Sequence variants of a minibinder against a DUF6968 domain-containing protein

The target is a DUF6968 domain-containing protein from Hyphomicrobiales.

Target sequence: MVIATRVLKLRGDNAEIPIRIFAPVEAERSWECTFEIGWPQGVQRKRAAGADAVQALEFALRLIGTLLYSSDLHEAGRLMWDQPGRGYGFPVPNTIRDRLIGDDARLL

Starting minibinder sequence: MSMSEEFESVFEEALRALRRRKAEGYTSEKREAAFLALYLADLYKIAGAGPGPDKAGEYLLIQVKEVYESLQ

Folding the sequences together gives this model.
């Protein structure tokens, strides 16, 4: 079940990059939170694991941020939420904070 | 091998890969793996600081294995 969606866009043609977050589910050894990033080349589906639903969700949000900032589209300056250079509104791990741009760098 | 020992083994290999990539810089072809290693490093700090290292080990092992596969 999708519980949240954010749509990023590509600078220029405004092609949409949907990000879908699914409800955390209890697994045998953990809670798992699945998400999908709808890249132009294909959907990337990943999951994060945590000790409870809250932690799994938190880790999923940070994993999304990690994947966005490591992407070719980010490196090319093409990926935007509202405007280029403003960031995407997803948290990142502390080990990646030096890569944040725009509003992400100021507010996260 | 216990869950904790398996986790430490996989994590040490991931940290070794992370240190190598930091020294070489991020390349486009391996950038995601380098960033996932940085994500893993952050999760390890959280697990070490949490209320239950044994419980943290269970969920972290699943995540570590996925990240480690991305580092090859």
């Amino acid at each position: 079940m999708v519980i949240a969606t954010r749509v990023l866009k590509l600078r220029g043609d405004n092609a949409e990059i949907p990000i879908r977050i699914f409800a955390p589910v209890e697994a045998e050894r953990s809670w798992e939170c699945t998400f999908e990033i709808g890249w132009p080349q294909g959907v990337q589906r990943k999951r994060a694991a945590g000790a409870d639903a809250v932690q799994a969700l938190e880790f999923a949000l940070r994993l999304i941020g990690t994947l966005l900032y490591s992407s070719d589209l980010h490196e090319a300056g093409r990926l935007m939420w509202d405007q280029p250079g403003r960031g995407y509104g997803f948290p990142v791990p502390n080990t990646i904070r030096d890569r944040l741009i725009g509003d992400d760098a100021r507010l996260l | 091998m216990s869950m904790s020992e398996e986790f430490e083994s996989v994590f040490e290999e991931a940290l070794r890969a992370l240190r190598r990539r930091k020294a070489e810089g991020y390349t486009s072809e391996k950038r995601e793996a380098a960033f996932l290693a940085l994500y893993l490093a952050d999760l390890y700090k959280i697990a070490g600081a949490g209320p239950g290292p044994d419980k943290a080990g269970e969920y972290l092992l699943i995540q570590v294995k996925e990240v480690y596969e991305s580092l090859q």

Every structure and every effect on binding described here is a computer prediction, not a measurement.

The first candidate carries Y59I and E66S, both in binder helix 3. Tyr59 lies against target Ala49, Gly50, Ala51 and Phe59 and hydrogen-bonds to target Gln55, while Glu66 forms a salt bridge with target Arg47. The candidate ranks about level with the start, which remains the working design. Ile59 covers target Ser30 and Ala49 to Ala51, Ser66 only grazes target Arg47, and binder Lys55 and Ile62 now reach target Arg29. Either the ring and the salt bridge contribute little, or the new contacts offset their loss.

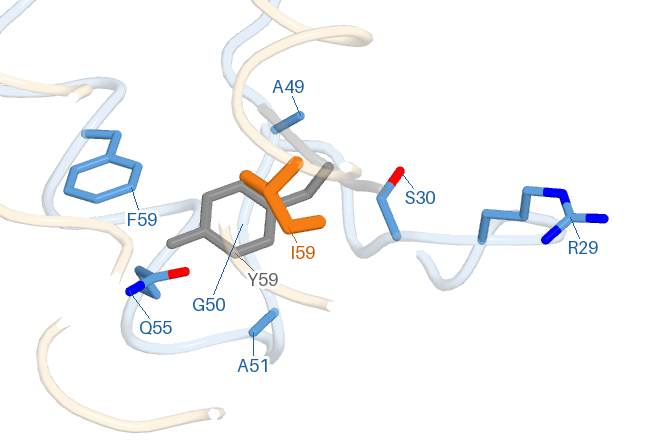
Y59I near target Ser30, Ala49 to Ala51, Gln55 and Phe59, with the old side chain in gray, the new one in orange and target residues in blue. Here and below, any dashes link polar atoms that lie close in one sampled model; the description keeps to bonds found in a majority of the models.

R31H and F35L alter binder helix 2. Arg31 hydrogen-bonds to the backbone of target Ser70, pairs with target Asp72 and touches target Glu75. Phe35 sits among target Thr66, Tyr69, Ser70, Ile96 and Arg99. This pair ranks worse and is dropped. The binder cannot be placed reliably, so its new contacts are unknown. The smaller side chains may fail to span this patch, but their effects cannot be separated.

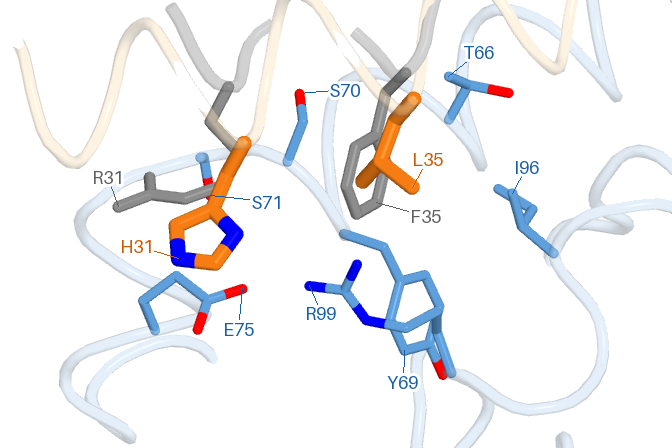
R31H and F35L with target Thr66, Tyr69, Ser70, Glu75, Ile96 and Arg99.

L43M replaces a helix 2 leucine that rests on target Phe59. The ranking is essentially unchanged, and the working design keeps leucine. Met43 touches target Arg62 as well as Phe59, while binder Glu66 loses its salt bridge. The longer reach brings no evident net benefit in this sequence.

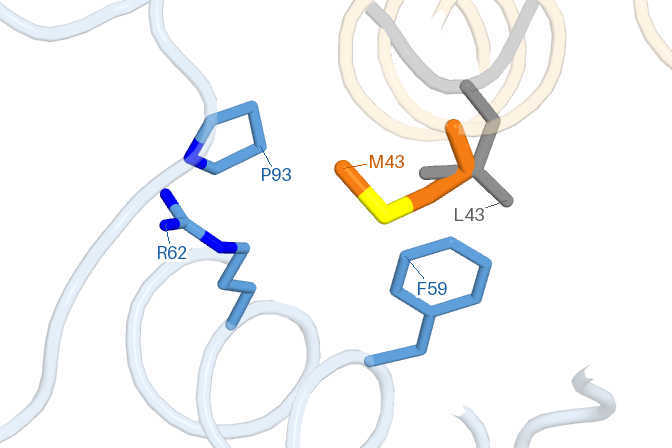
L43M beside target Phe59, Arg62 and Pro93.

G50N and P51V change two residues at the end of binder helix 2, neither in steady contact with the target. The candidate ranks better and becomes the working design. Asn50 only brushes target Gln55, as Val51 does target Ala51. Binder Tyr59 loses contact with target Phe59, and binder Glu66 loses its salt bridge. These contacts do not explain the gain. Glycine and proline both tend to disrupt helices, so replacing either may improve the local backbone.

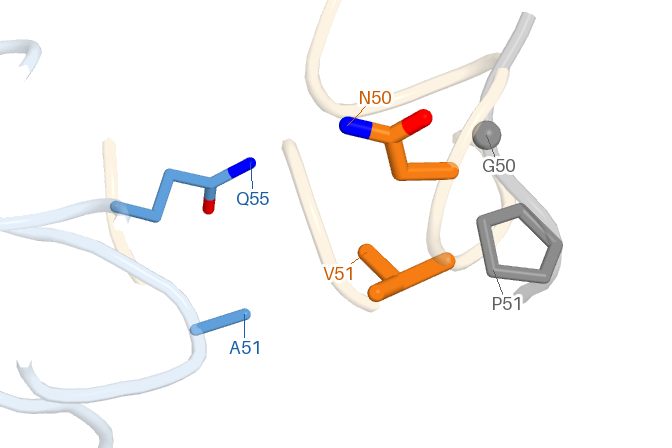
G50N and P51V with target Ala51 and Gln55.

D42L removes a charge from binder helix 2, where Asp42 lies against target loop residues Pro93 and Asn94 and hydrogen-bonds to the Asn94 backbone. It ranks far worse, and aspartate stays. No dependable model of the complex emerges. Leucine is similar in size but its side chain cannot hydrogen-bond, which suggests that this loop favors a polar partner.

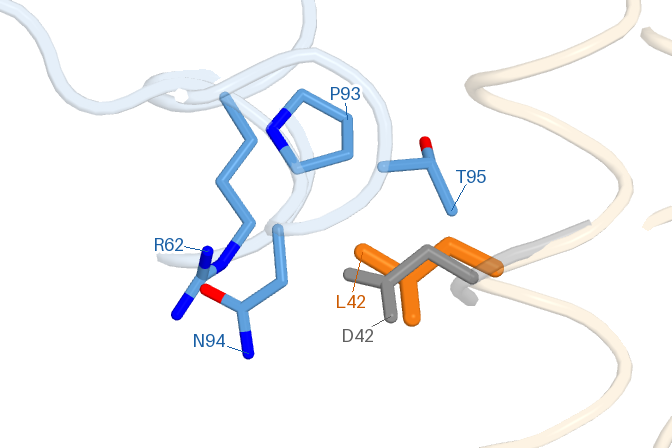
D42L next to target Arg62, Pro93, Asn94 and Thr95.

The next candidate combines S28D in helix 2 with E58V in helix 3. Ser28 makes marginal contact with target Asp72, and Glu58 forms a salt bridge with target Arg29. The combination ranks worse and is set aside. Its position on the target is uncertain. Repulsion between Asp28 and target Asp72, loss of the salt bridge, or both could be responsible.

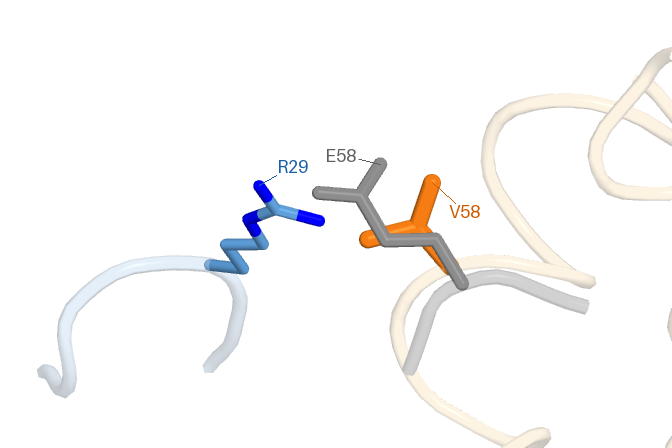
E58V with target Arg29.

Y59I is then paired with I62R in helix 3. In the working design, Tyr59 covers target Ser30 and Ala49 to Ala51 and hydrogen-bonds to target Gln55, whereas Ile62 has no stable partner. Ranking far better, this candidate becomes the working design. Ile59 preserves the packing without the hydrogen bond. Binder Arg62 forms a salt bridge with target Glu32, and it lies along target Arg47 and hydrogen-bonds to its backbone despite their like charges. These links to the target's strands are a plausible source of the gain, although neither mutation is tested alone.

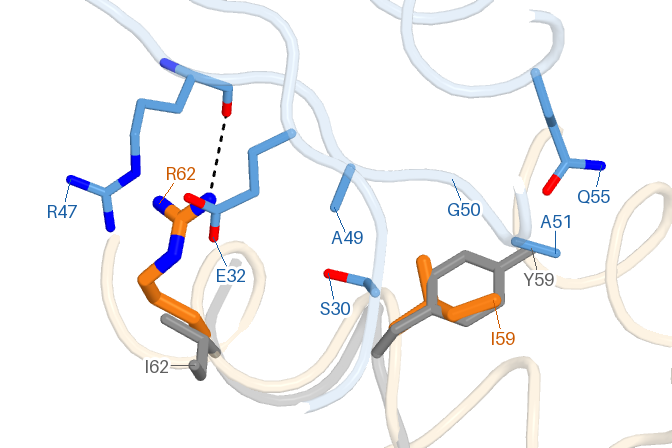
Y59I and I62R with target Ser30, Glu32, Arg47, Ala49 to Ala51 and Gln55.

L43M returns in this new background, where Leu43 still touches only target Phe59. This time it ranks better and is carried forward. Met43 reaches target Phe59, Arg62 and Pro93, and binder Tyr39 gains packing against target Phe59. The flexible, unbranched side chain probably fills the space between the target's helix and loop. It does not reach Pro93 in the earlier candidate, so its value appears to depend on how the rest of the binder sits.

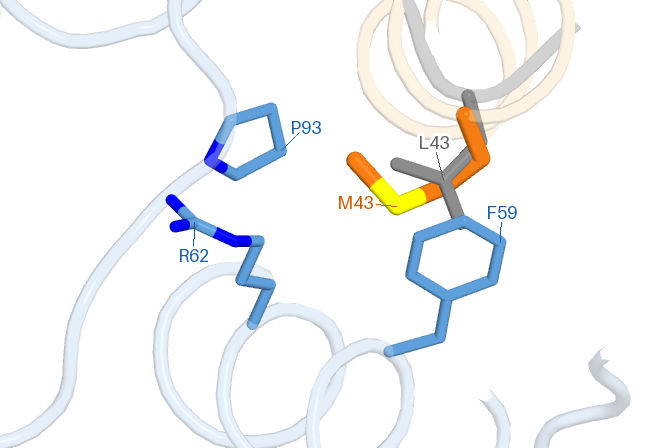
L43M among target Phe59, Arg62 and Pro93.

I59V shortens the binder side chain that covers target Ser30 and Ala49 to Ala51. The candidate ranks about the same, and Ile59 is retained. Valine touches the same residues, though binder Glu32 loses a hydrogen bond to target Gln44 and binder Tyr39 its packing against target Phe59. A smaller nonpolar group seems sufficient for this patch of small residues.

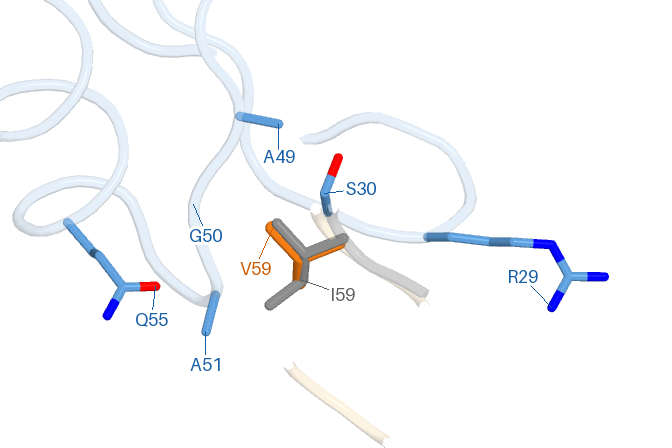
I59V against target Ser30, Ala49, Gly50 and Ala51.

M43I puts a branched side chain where methionine spans target Phe59, Arg62 and Pro93. The result ranks far worse and is discarded. Ile43 reaches only target Phe59, while binder Tyr39 and Asp42 lose packing against target Phe59 and Asn94, respectively. New salt bridges, from binder Asp42 to target Arg62 and from binder Glu58 to target Arg29, do not compensate. Shorter reach and branching next to the helix backbone probably both spoil the fit.

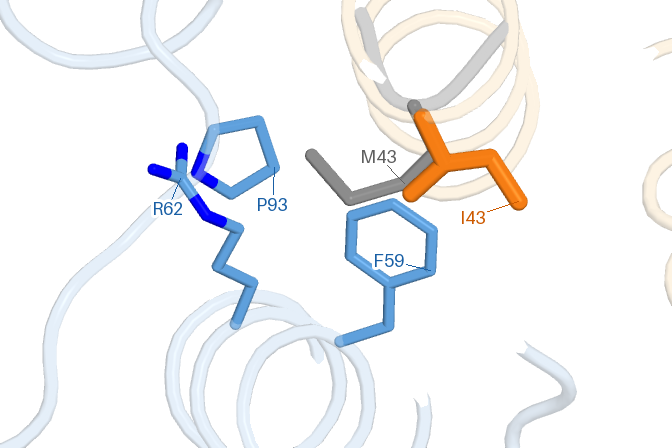
M43I with target Phe59, Arg62 and Pro93.

R31Y and D42F introduce aromatic rings into helix 2. Arg31 engages target Ser70, Asp72 and Glu75, and Asp42 contacts target Pro93 and Asn94. This candidate ranks worse, leaving the working design as it is. Tyr31 finds no lasting contact, and Phe42 lies on target Pro93, Asn94 and Thr95 without the backbone hydrogen bond. Added bulk apparently cannot replace the polar interactions at one or both positions.

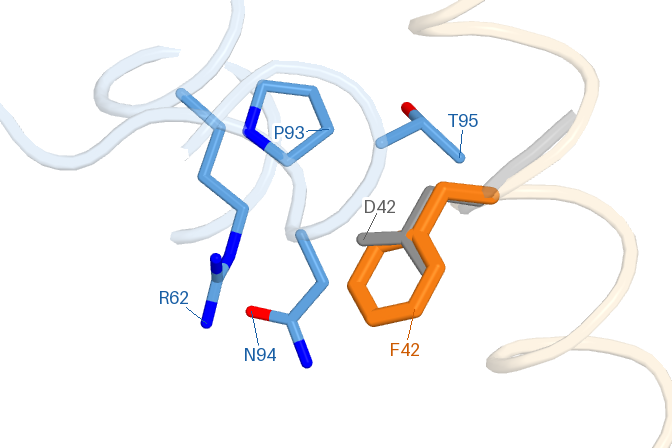
D42F beside target Arg62, Pro93, Asn94 and Thr95.

Y39T and D42R fall about one helical turn apart. Tyr39 touches target Phe59, Arg62, Leu63, Thr66 and Pro93 and hydrogen-bonds to the Phe59 backbone, while Asp42 bonds to the backbone of target Asn94. Together they rank far worse and are not kept. Thr39 hydrogen-bonds to target Thr66 but otherwise reaches only Pro93. Arg42 touches only target Pro93, and binder Met43 trades target Arg62 and Pro93 for Leu63. Removing the ring probably leaves a gap, and Arg42 may also be repelled by target Arg62.

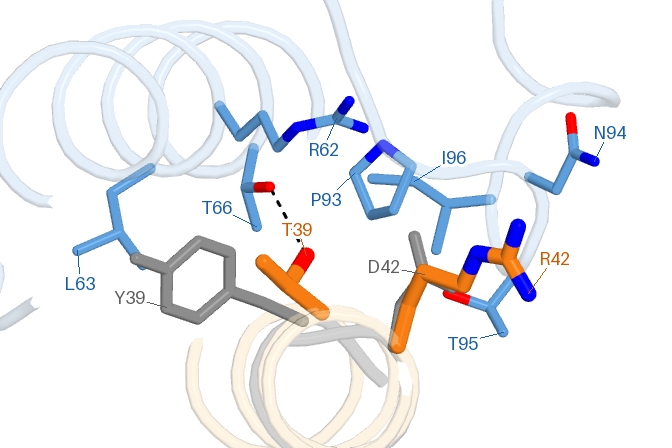
Y39T and D42R with target Arg62, Leu63, Thr66, Pro93 and Asn94.

K30V changes a helix 2 lysine that has no persistent contact with the target. It ranks better and joins the working design. Val30 has no steady contact either, but binder Ser28 gains a hydrogen bond to target Asp72, while binder Arg31 loses its packing against target Ser70. The benefit is presumably indirect, perhaps a small shift in this end of the helix.

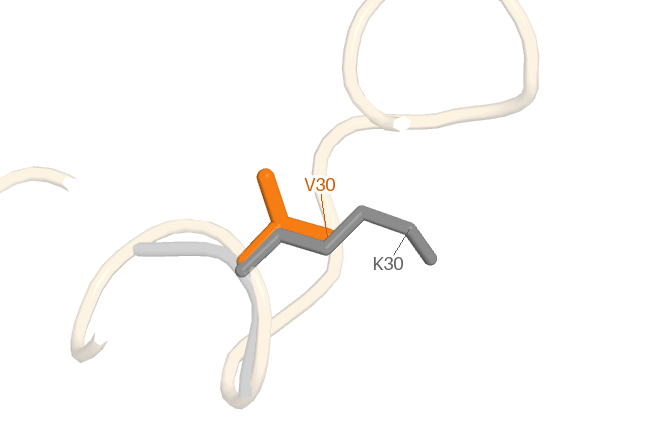
K30V, with no target residue near enough to be drawn.

F35D and I59T make two nonpolar positions polar. Phe35 contacts target Thr66, Tyr69, Ser70, Ile96 and Arg99, and Ile59 covers target Ser30 and Ala49 to Ala51. The candidate ranks far worse and is rejected. Asp35 hydrogen-bonds to target Ser70 and pairs with target Arg99 but gives up the ring's other contacts. Thr59 hydrogen-bonds to target Ser30 and rests only on target Ala49. The salt bridge from binder Arg62 to target Glu32 also disappears. The new polar bonds seem a poor exchange for buried nonpolar surface, though each mutation's share is unknown.

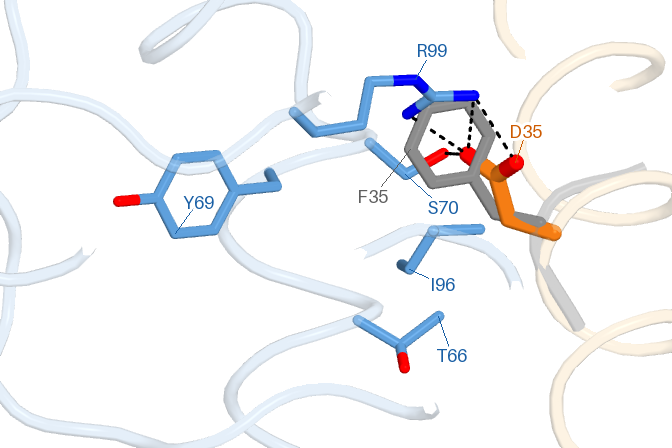
F35D among target Thr66, Tyr69, Ser70, Ile96 and Arg99.

I46V and N50D lie late in helix 2, where Ile46 leans on target Phe59 and Asn50 skims target Gln55. The ranking hardly moves, and neither mutation is adopted. Val46 still touches target Phe59 and Asp50 hydrogen-bonds to target Gln55, while binder Arg62 loses its bond to the backbone of target Arg47. These changes may be minor or may cancel.

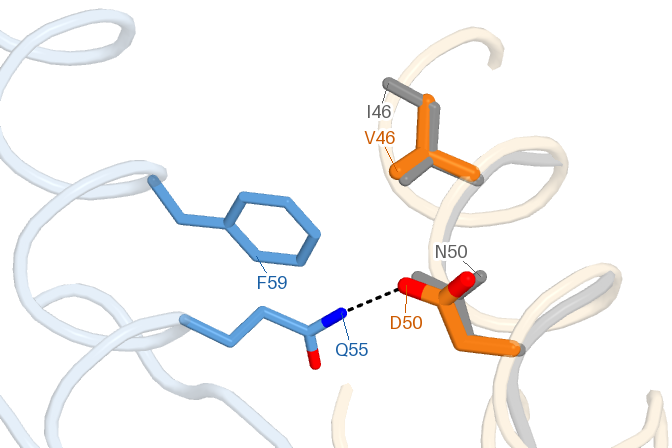
I46V and N50D with target Gln55 and Phe59.

I59F places a ring where isoleucine meets target Ser30 and Ala49 to Ala51. It ranks about even with the working design, which keeps Ile59. Binder Phe59 covers the same residues, and binder Arg62 again loses its backbone hydrogen bond. Together with the valine result, this suggests that the patch accepts nonpolar side chains of quite different sizes.

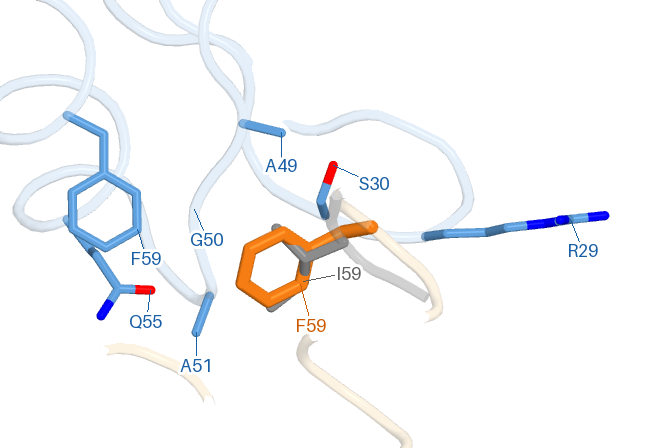
I59F near target Ser30, Ala49 to Ala51, Gln55 and Phe59.

The best design overall carries K30V, L43M, G50N, P51V, Y59I and I62R. It ranks far better than the start, and its interface is predicted with confidence.

Final minibinder sequence: MSMSEEFESVFEEALRALRRRKAEGYTSEVREAAFLALYLADMYKIAGANVGPDKAGEILLRQVKEVYESLQ

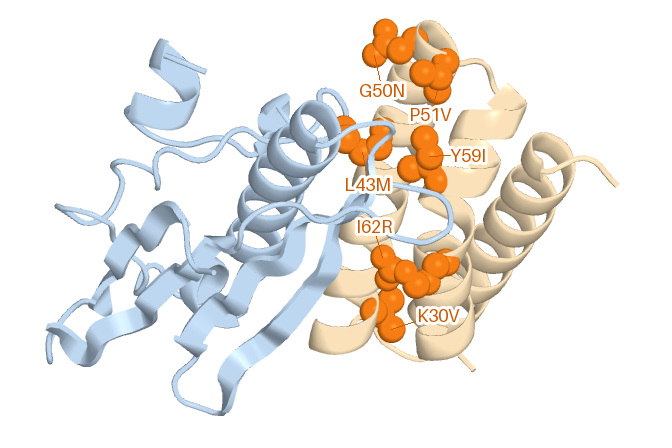
The final complex, with the target in pale blue, the binder in pale orange and side chains that differ from the start as orange spheres.

The predictions favor a binder whose helix 2 presents a largely nonpolar face to the target helix running from Phe59 to Ser70 and the target loop from Pro93 to Ile96. Aromatic Phe35 and Tyr39 and a long, unbranched Met43 form the center of that face, flanked by Leu38 and Ile46. The preferred polar contacts link binder Arg31 to target Ser70 and Asp72, binder Asp42 to the target Asn94 backbone, and binder Arg62 to target Glu32 and Arg47. Binder position 59 accepts isoleucine, valine or phenylalanine about equally. Binder Val30 and the Asn50 and Val51 pair are favored despite little or no direct contact.

In the binder, the predictions most clearly disfavor leucine at 42 and isoleucine at 43, each tested alone. Paired mutations also argue, less specifically, against replacing Arg31, removing the rings at 35 or 39, placing a bulky residue at 42, and combining an acidic residue at 28 with the loss of Glu58.